# Minibinder substitutions against an HK97-gp10 family protein

The target was the HK97-gp10 family putative phage morphogenesis protein from Senegalimassilia anaerobia.

Target sequence: MTVIVNEDNSDEWGRLFESSLRRALEEVGQVAEGYAKRLCPVDTGRLRNSITHVTGYGAKAVYIGTNVEYARYVEMGTSRHKEQPYLRPAAQNHIGQYRAIIENELRNG

Starting binder sequence: MRSALFFWVAIHFGGGEGLQAKEVSRENLSPAEYRRAVREMAEEARRRAEENPSMADFLEALEEELEELEEEEEE

Predicted complex (target, then binder):
Amino acid sequence: MTVIVNEDNSDEWGRLFESSLRRALEEVGQVAEGYAKRLCPVDTGRLRNSITHVTGYGAKAVYIGTNVEYARYVEMGTSRHKEQPYLRPAAQNHIGQYRAIIENELRNG
Amino acid sequence: MRSALFFWVAIHFGGGEGLQAKEVSRENLSPAEYRRAVREMAEEARRRAEENPSMADFLEALEEELEELEEEEEE
Repeated sequence: MTVIVNEDNSDEWGRLFESSLRRALEEVGQVAEGYAKRLCPVDTGRLRNSITHVTGYGAKAVYIGTNVEYARYVEMGTSRHKEQPYLRPAAQNHIGQYRAIIENELRNG
Repeated sequence: MRSALFFWVAIHFGGGEGLQAKEVSRENLSPAEYRRAVREMAEEARRRAEENPSMADFLEALEEELEELEEEEEE
């Protein structure tokens, strides 16, 4: 169970890593939000304009979404309306690009 | 009607499975994961709310959800 750790220089290393990761998460968020808005139906613009992103450094996550009450029904459809996915494809179909953004920032930042 | 978190998807970059896209919902995440996601989104929205009115709106809704989560923990 021997582990070699960086003992007391973590403050500067941690700040540099945190800064790089926060930038990377923000870039992913902007890219993912853009995909979601381009896929979103454009009827009124209310739903599209409500789409945003938030980053979570602690969870190492990007959140994309909206608080418009009918957003889920547009994505998944209802008995009256055919599904028109926009959030899930934005998050899922570009995972390789998002991974590359993170790796590039951590390497170069 | 429902909480401000009507439809959100998390893209996670940490953990052993690599990148994952998961819907942020009480049904899809564990209670702890959901609470953490809501808290992190609220924390980030709070950082931006003073200069971004749409973030202030999101923060208000997220804080309502956090209040519900705190009430559920006390029961």

Every structure and effect described here was predicted, and none was measured.

## p.Ile11Met, p.Ala37Val and p.Phe58Tyr

The modelled grip of this mutant loosened relative to the starting sequence. In the binder's first strand, Met11 kept isoleucine's contacts and added side-chain contact with target Val62 and Ile64. Val37 still met target Tyr63, while Tyr58 hydrogen-bonded to the backbone of target Ser50. However, binder Phe13 slipped from target Leu25, Lys60 and Ala61, perhaps because the longer methionine displaced the strand. The starting design remained the parent sequence.

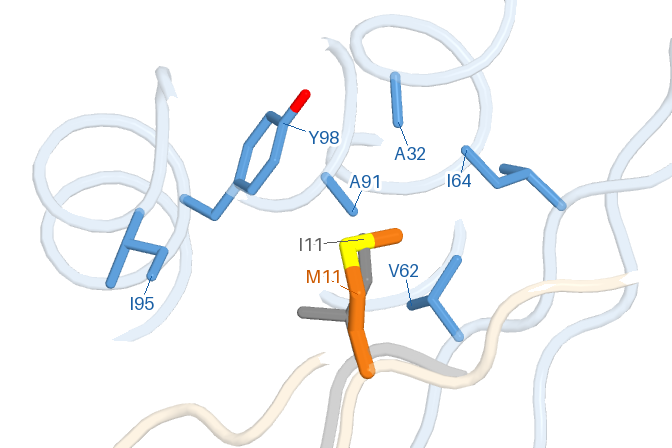
The p.Ile11Met site, with the old side chain in gray, the new one in orange and target residues, including Val62, Ile64, Ala91 and Tyr98, in blue. These views use one predicted model apiece and draw its polar contacts as dashes; a bond that most other predictions lack is treated as absent in the text.

## p.Trp8Phe, p.Leu19Ile and p.Phe58Tyr

Predicted affinity increased over the parent sequence with these substitutions. Binder Phe8 still covered target Thr52 and Tyr63 through Thr66, without tryptophan's Val54 contact or its hydrogen bond to Thr66. Ile19, in the second strand, held target Ile95 and Arg99 but released Tyr98. In the second helix, Tyr58 bonded to the target's Ser50 backbone and added Thr52 and Thr66 contacts. Its hydroxyl may have helped, though the previous mutant also had it. All three substitutions were carried forward.

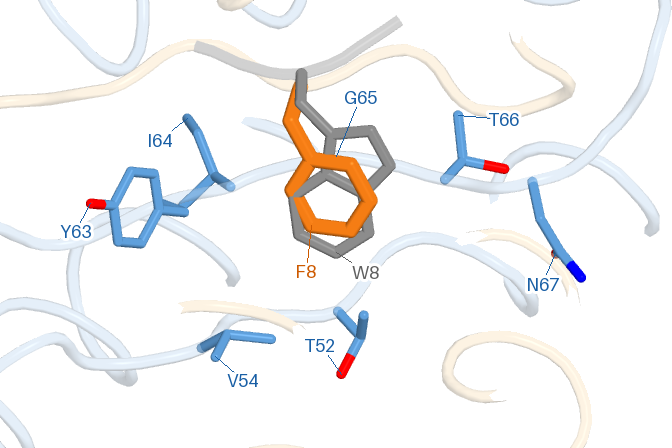
The p.Trp8Phe site beside target Thr52, Val54 and Tyr63 through Asn67.

## p.Ile19Phe, p.Ala37Lys and p.Arg48Met

These changes were expected to weaken binding greatly. The mutant could not be placed reliably, so only the old contacts offered clues. Binder Ile19 had rested against target Ile95 and Arg99, and Ala37 against target Tyr63, where larger replacements might have crowded the interface. Methionine could not reproduce the bond from binder Arg48 to the target's His53 backbone. The parent sequence was retained.

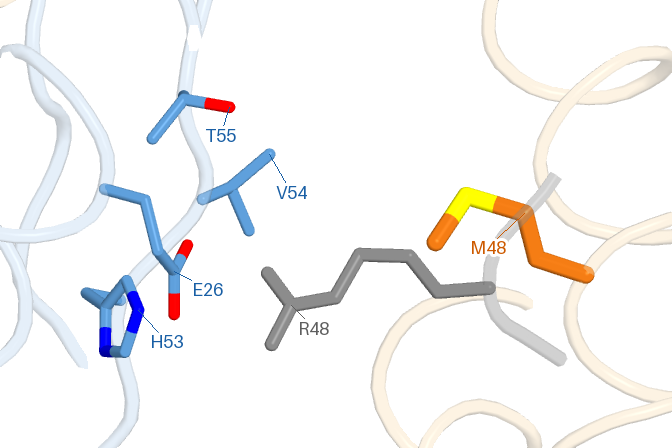
The p.Arg48Met site near target Glu26, His53, Val54 and Thr55, with the mutant laid onto the parent's pose.

## p.Met41Glu and p.Arg47Gln

What this pair did to predicted binding was weaken it sharply. In the binder's first helix, Met41 had lain against target Val54 and Tyr63, a hydrophobic surface poorly suited to a charge. The pose shifted, and Glu41 instead formed a salt bridge with target Arg46, while binder Phe8 lost target Thr52 and Thr66. Gln47 removed a like-charge approach to target Arg22 but found no lasting partner. Neither substitution was kept.

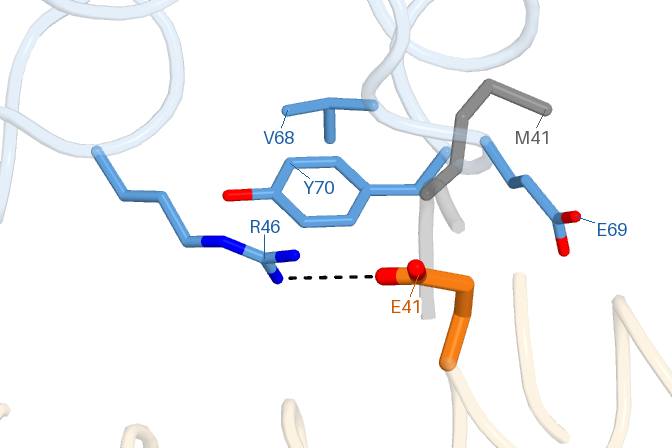
The p.Met41Glu site near target Arg46, Val68, Glu69 and Tyr70, with the old binder laid onto the new pose.

## p.Phe8His, p.Glu40Lys and p.Tyr58Phe

My read on this mutant was a probable large loss in affinity. No dependable binding arrangement emerged. Histidine put a smaller, polar ring where binder Phe8 had covered target Tyr63 through Thr66. Lysine reversed the charge of binder Glu40, which had bonded to target Tyr63 and the Gly58 and Ala59 backbone. Phenylalanine removed binder Tyr58's hydroxyl. Any of these could have contributed, and all were dropped.

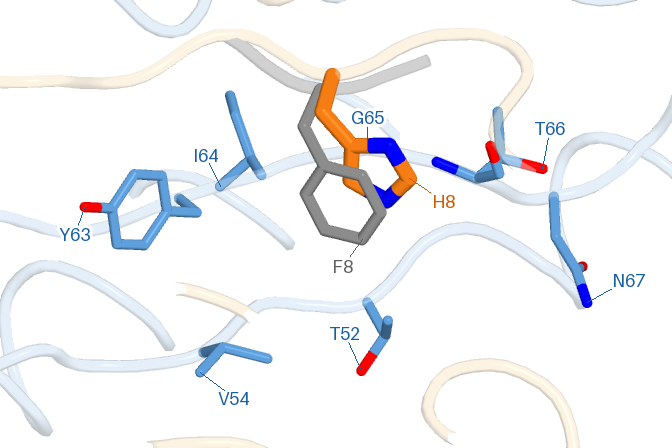
The p.Phe8His site with target Thr52, Val54 and Tyr63 through Asn67.

## p.Leu5Phe and p.Glu23Lys

This pair was flagged for a large predicted affinity loss. In the binder's opening loop, Phe5 reached target Glu69, whereas leucine had only grazed target Asn67. In the second strand, Lys23 gave up glutamate's salt bridge with target Arg72 and merely brushed target Met76. Replacing an attraction with a potential repulsion seemed the likelier cause. The parent sequence stood.

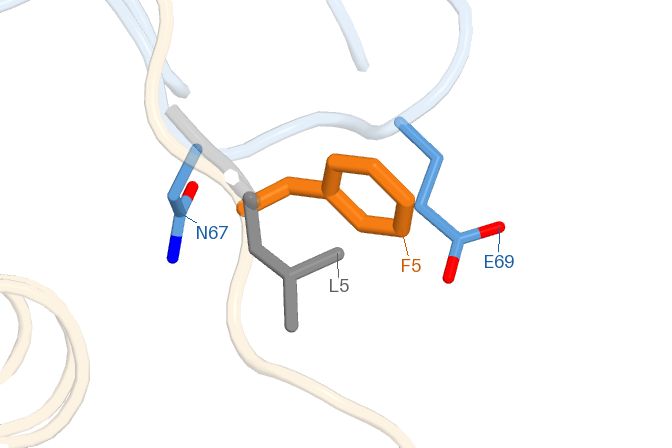
The p.Leu5Phe site beside target Asn67 and Glu69.

## p.Phe7Thr and p.Glu44Gly

The computed grip of this mutant on the target tightened. Binder Thr7 preserved the backbone pairing with target Thr66 and contact with Arg72, but surrendered phenylalanine's contacts with Ala71, Glu75, Met76 and Leu87. Gly44 largely gave up glutamate's contact with target Val54.

Meanwhile, binder Glu40 traded its bond to target Tyr63 for one to the Tyr57 backbone, and binder Arg47 bonded to the target's Thr55 backbone. Removing bulk may have let the first helix settle closer, and threonine generally suits a strand. Both substitutions entered the parent sequence.

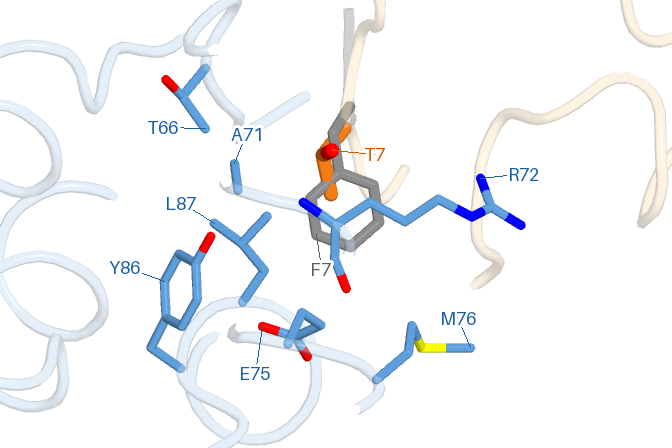
The p.Phe7Thr site with target Thr66, Ala71, Arg72, Glu75, Met76 and Leu87.

## p.His12Asp and p.Tyr58Phe

Modelled affinity decreased against the parent sequence with this pair. Binder His12 had leaned on target Ala61, whereas the shorter, charged Asp12 only skimmed Ala59 through Ala61. Binder Phe58 retained target Asn67 but lost Thr52, Thr66 and the Ser50 hydrogen bond, suggesting that the hydroxyl had positioned the ring. The salt bridge from binder Glu23 to target Arg72 also disappeared. Neither change was adopted.

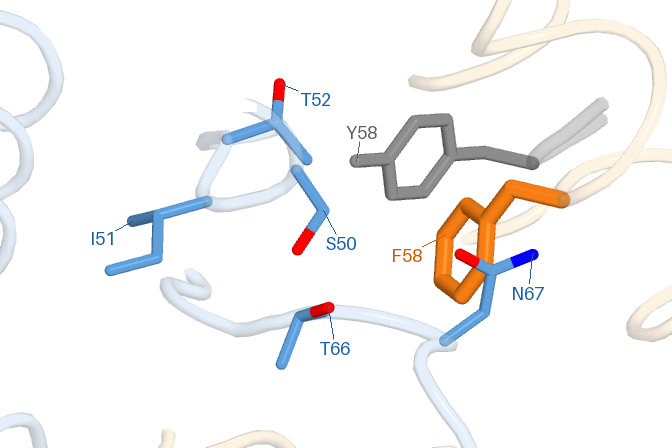
The p.Tyr58Phe site beside target Ser50, Thr52, Thr66 and Asn67.

## p.Leu5Lys and p.Asp57Ser

These substitutions were expected to improve binding. Binder Lys5, like leucine, made only glancing contact with target Asn67. In the second helix, Ser57 hydrogen-bonded to that asparagine, which aspartate had scarcely reached. The small, neutral hydroxyl offered a plausible explanation, although a contribution from lysine's charge could not be excluded. This mutant became the parent sequence.

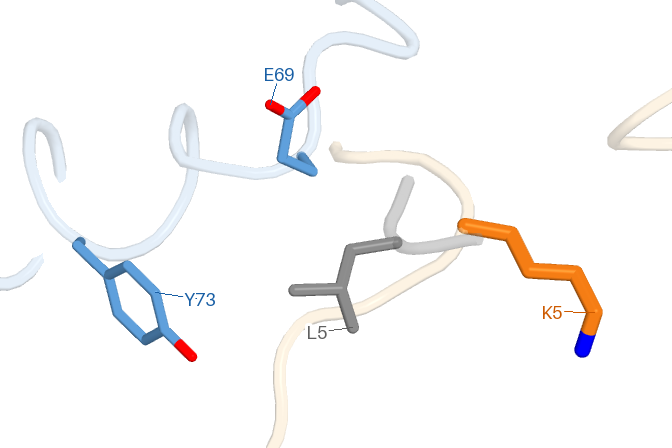
The p.Leu5Lys site near target Glu69 and Tyr73.

## p.Glu40Asp and p.Tyr58Phe

The predicted effect of this pair was to weaken binding. Binder Glu40 had bonded to the backbone of the target's Tyr57–Ala59 loop. Asp40 kept the charge but was apparently too short, bonding to target Tyr63 instead. Binder Phe58 touched target Thr52 and Asn67 but again lacked the Ser50 bond. With backbone anchors lost at both sites, neither substitution could be singled out, and both were discarded.

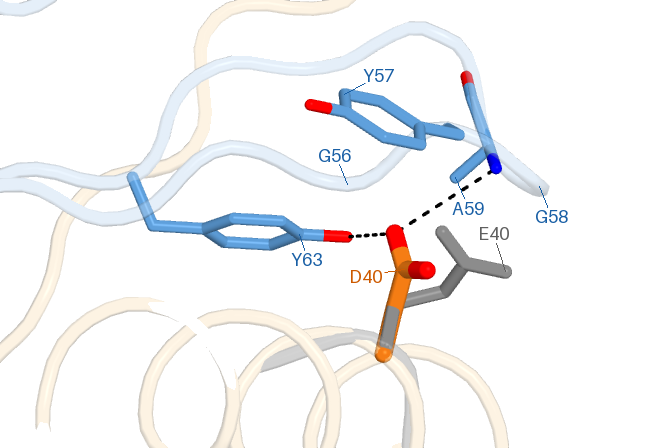
The p.Glu40Asp site with target Gly56 through Ala59 and Tyr63.

## p.Ile11Val and p.Arg48Pro

I read this mutant as a probable loss in affinity. Binder Val11 maintained strand pairing with target Val62 but no longer reached target Tyr98. Pro48 abandoned arginine's hydrogen bonds to target Thr52 and the His53 backbone. Proline may also have distorted the first helix, since binder Glu40 lost its bonds to target Tyr57 and Gly58. The parent sequence was unchanged.

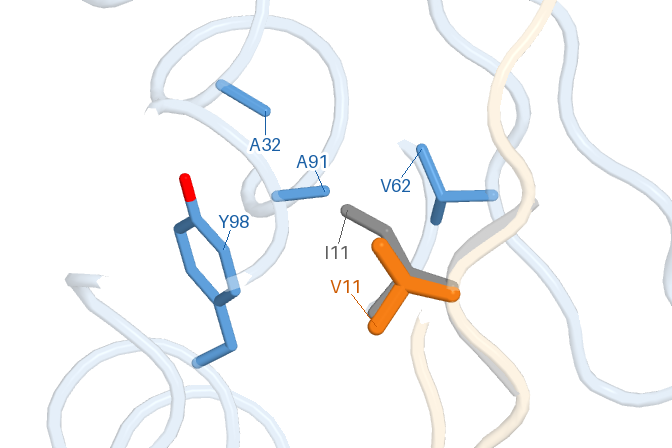
The p.Ile11Val site among target Ala32, Val62, Ala91 and Tyr98.

## p.Arg2Asn and p.Ala10Phe

The flag on this pair was a predicted affinity loss. Binder Arg2 had just brushed target Tyr73, and Asn2 had no persistent partner. In the first strand, Phe10 met target Tyr63 as alanine had, so the added ring gained no new partner. The contacts did not explain the decline, and neither substitution was retained.

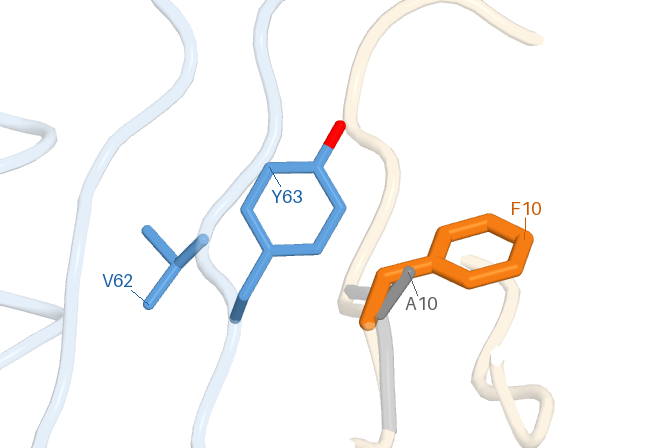
The p.Ala10Phe site beside target Val62 and Tyr63.

## p.Val9Ile, p.Glu27Asp and p.Met41Trp

The modelled grip of this mutant loosened considerably. Binder Ile9 added side-chain contacts with target Ile64, Arg88 and Ala91, while Asp27 lost glutamate's faint contact with target Arg72. Trp41 spread beyond methionine's footprint onto target Thr52, Ile64 and Gly65, and binder Phe8 lost target Thr52 and Thr66. The indole may therefore have competed with Phe8 for the same surface. The mutant was set aside.

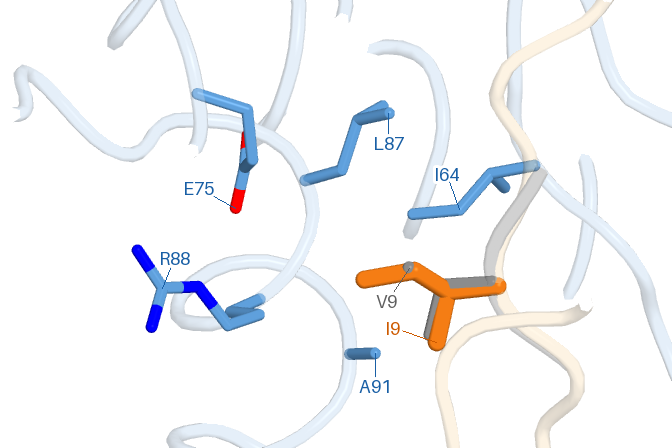
The p.Val9Ile site among target Ile64, Leu87, Arg88 and Ala91.

## p.Val9Glu, p.Glu27Val and p.Arg48Ile

Predicted affinity fell far below that of the parent sequence, and the modelled placement was unreliable. Binder Val9 had paired with target Ile64 and rested against Leu87, so glutamate probably brought charge into a hydrophobic site. Ile48 could not supply arginine's bonds to target Thr52 and His53. Binder Glu27, replaced by valine, had been only marginally involved with target Arg72. None of the substitutions was kept.

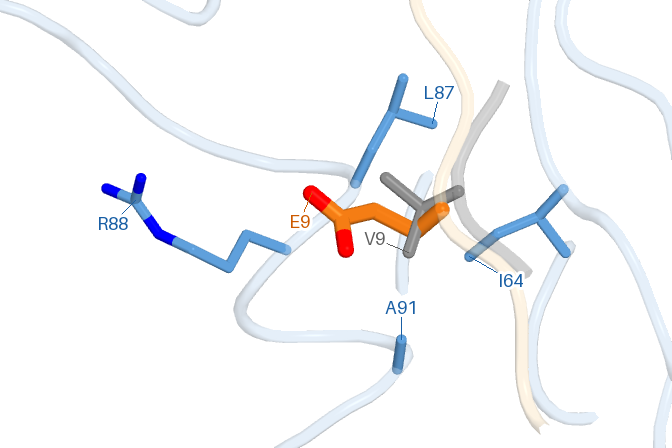
The p.Val9Glu site with target Ile64, Leu87, Arg88 and Ala91.

## p.Ile11Leu and p.Glu40Arg

This pair was expected to weaken binding. Binder Leu11 reproduced isoleucine's contacts with target Val62, Ala91 and Tyr98. Arg40 kept only a contact with target Ala59, plausibly because arginine cannot accept hydrogen bonds from backbone amides as a carboxylate can. Binder Met41 also lost target Val54, and binder Arg47 lost its bond to the side chain of target Thr55. The parent sequence stayed in place.

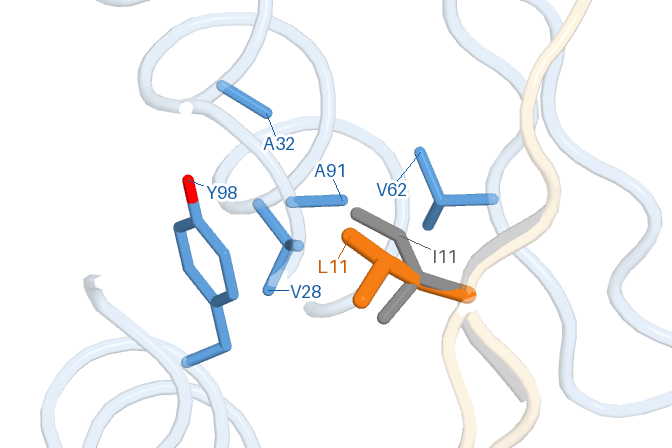
The p.Ile11Leu site among target Val28, Ala32, Val62, Ala91 and Tyr98.

## p.Phe8Leu and p.Arg47Ile

What these substitutions did to computed binding was weaken it severely. Binder Leu8 touched only target Gly65, where the flat phenylalanine ring had spanned Thr52 and Tyr63 through Thr66. Ile47 lost arginine's hydrogen bonds to target Thr55 and hardly reached target Tyr57. Both the lost coverage and the lost polar anchor probably mattered. Neither change went forward.

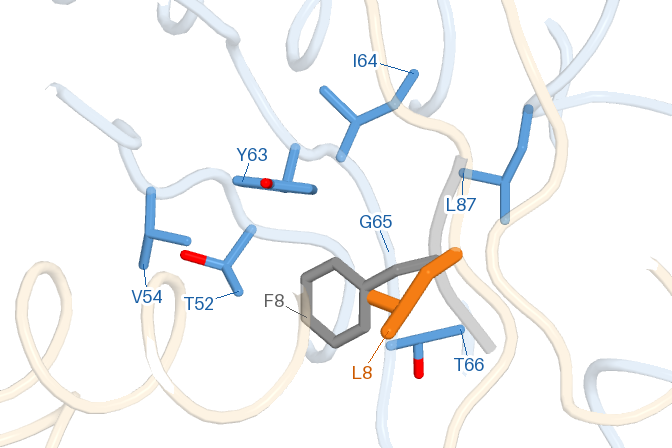
The p.Phe8Leu site with target Thr52, Val54, Tyr63 through Thr66 and Leu87.

## p.Ile11Val, p.Ala37Tyr and p.Glu40Leu

My reading of this mutant was a probable steep loss in affinity. Binder Val11 again fell short of target Tyr98, while Tyr37 made fuller contact with target Tyr63 than alanine had. Leu40 touched target Ala59 but could not hydrogen-bond to the loop. Binder Met41 and Arg47 came away from target Val54 and Thr55, respectively, suggesting that the first helix had lifted. The parent sequence was kept.

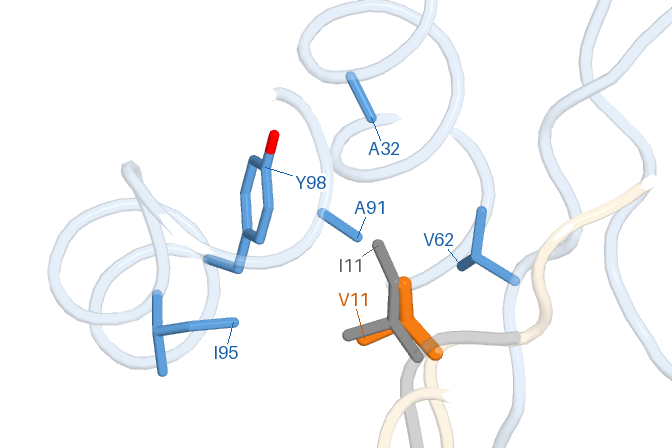
The p.Ile11Val site with target Ala32, Val62, Ala91, Ile95 and Tyr98.

## The final design and what the predictions favored

The best design carried p.Leu5Lys, p.Phe7Thr, p.Trp8Phe, p.Leu19Ile, p.Glu44Gly, p.Asp57Ser and p.Phe58Tyr. It was predicted to bind far better than the starting sequence, with a confidently modelled interface.

Final binder sequence: MRSAKFTFVAIHFGGGEGIQAKEVSRENLSPAEYRRAVREMAEGARRRAEENPSMASYLEALEEELEELEEEEEE

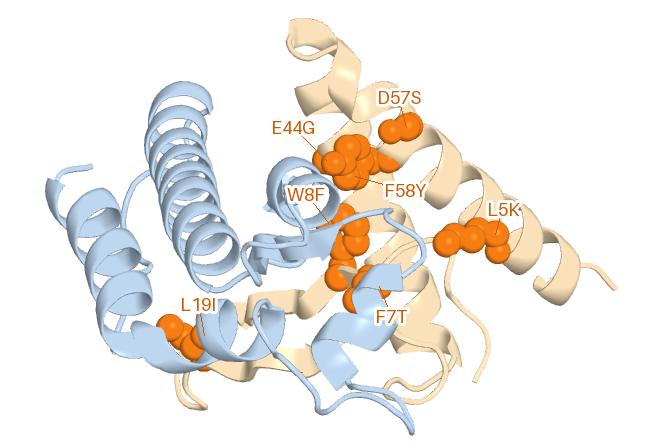
The whole final complex, with the target in pale blue, the binder in pale orange and side chains that differ from the start as orange spheres.

Because substitutions always came in groups, each positional preference remained an inference. The predictions favored a binder strand, Thr7 through Phe13, paired with the target's Lys60–Thr66 strand. Binder position 8 suited a hydrophobic aromatic ring over target Gly65 and its neighbors. Binder Val9, Ile11, Phe13 and Ile19 supplied hydrophobic side chains to the target's helices, notably Leu25, Val28, Leu87, Ala91, Ile95 and Tyr98. Binder Met41 covered target Val54 and Tyr63, while positions 7 and 44 accommodated small residues.

Around this core, the predictions favored polar groups with the right reach. Binder Glu40 held the target's Tyr57–Ala59 backbone, and binder Glu23 paired with target Arg72. Binder Arg47 and Arg48 bonded to target Thr55 and to Thr52 and His53, respectively. The hydroxyls of binder Ser57 and Tyr58 engaged target Asn67 and Ser50.

The modelled results argued against charge at binder positions 9 and 41, charge reversal at 23 and 40, and shortening Glu40. They also disfavored histidine or leucine at 8, extra bulk at 37 or 41, and removing the hydrogen-bonding groups of Arg47, Arg48 or Tyr58.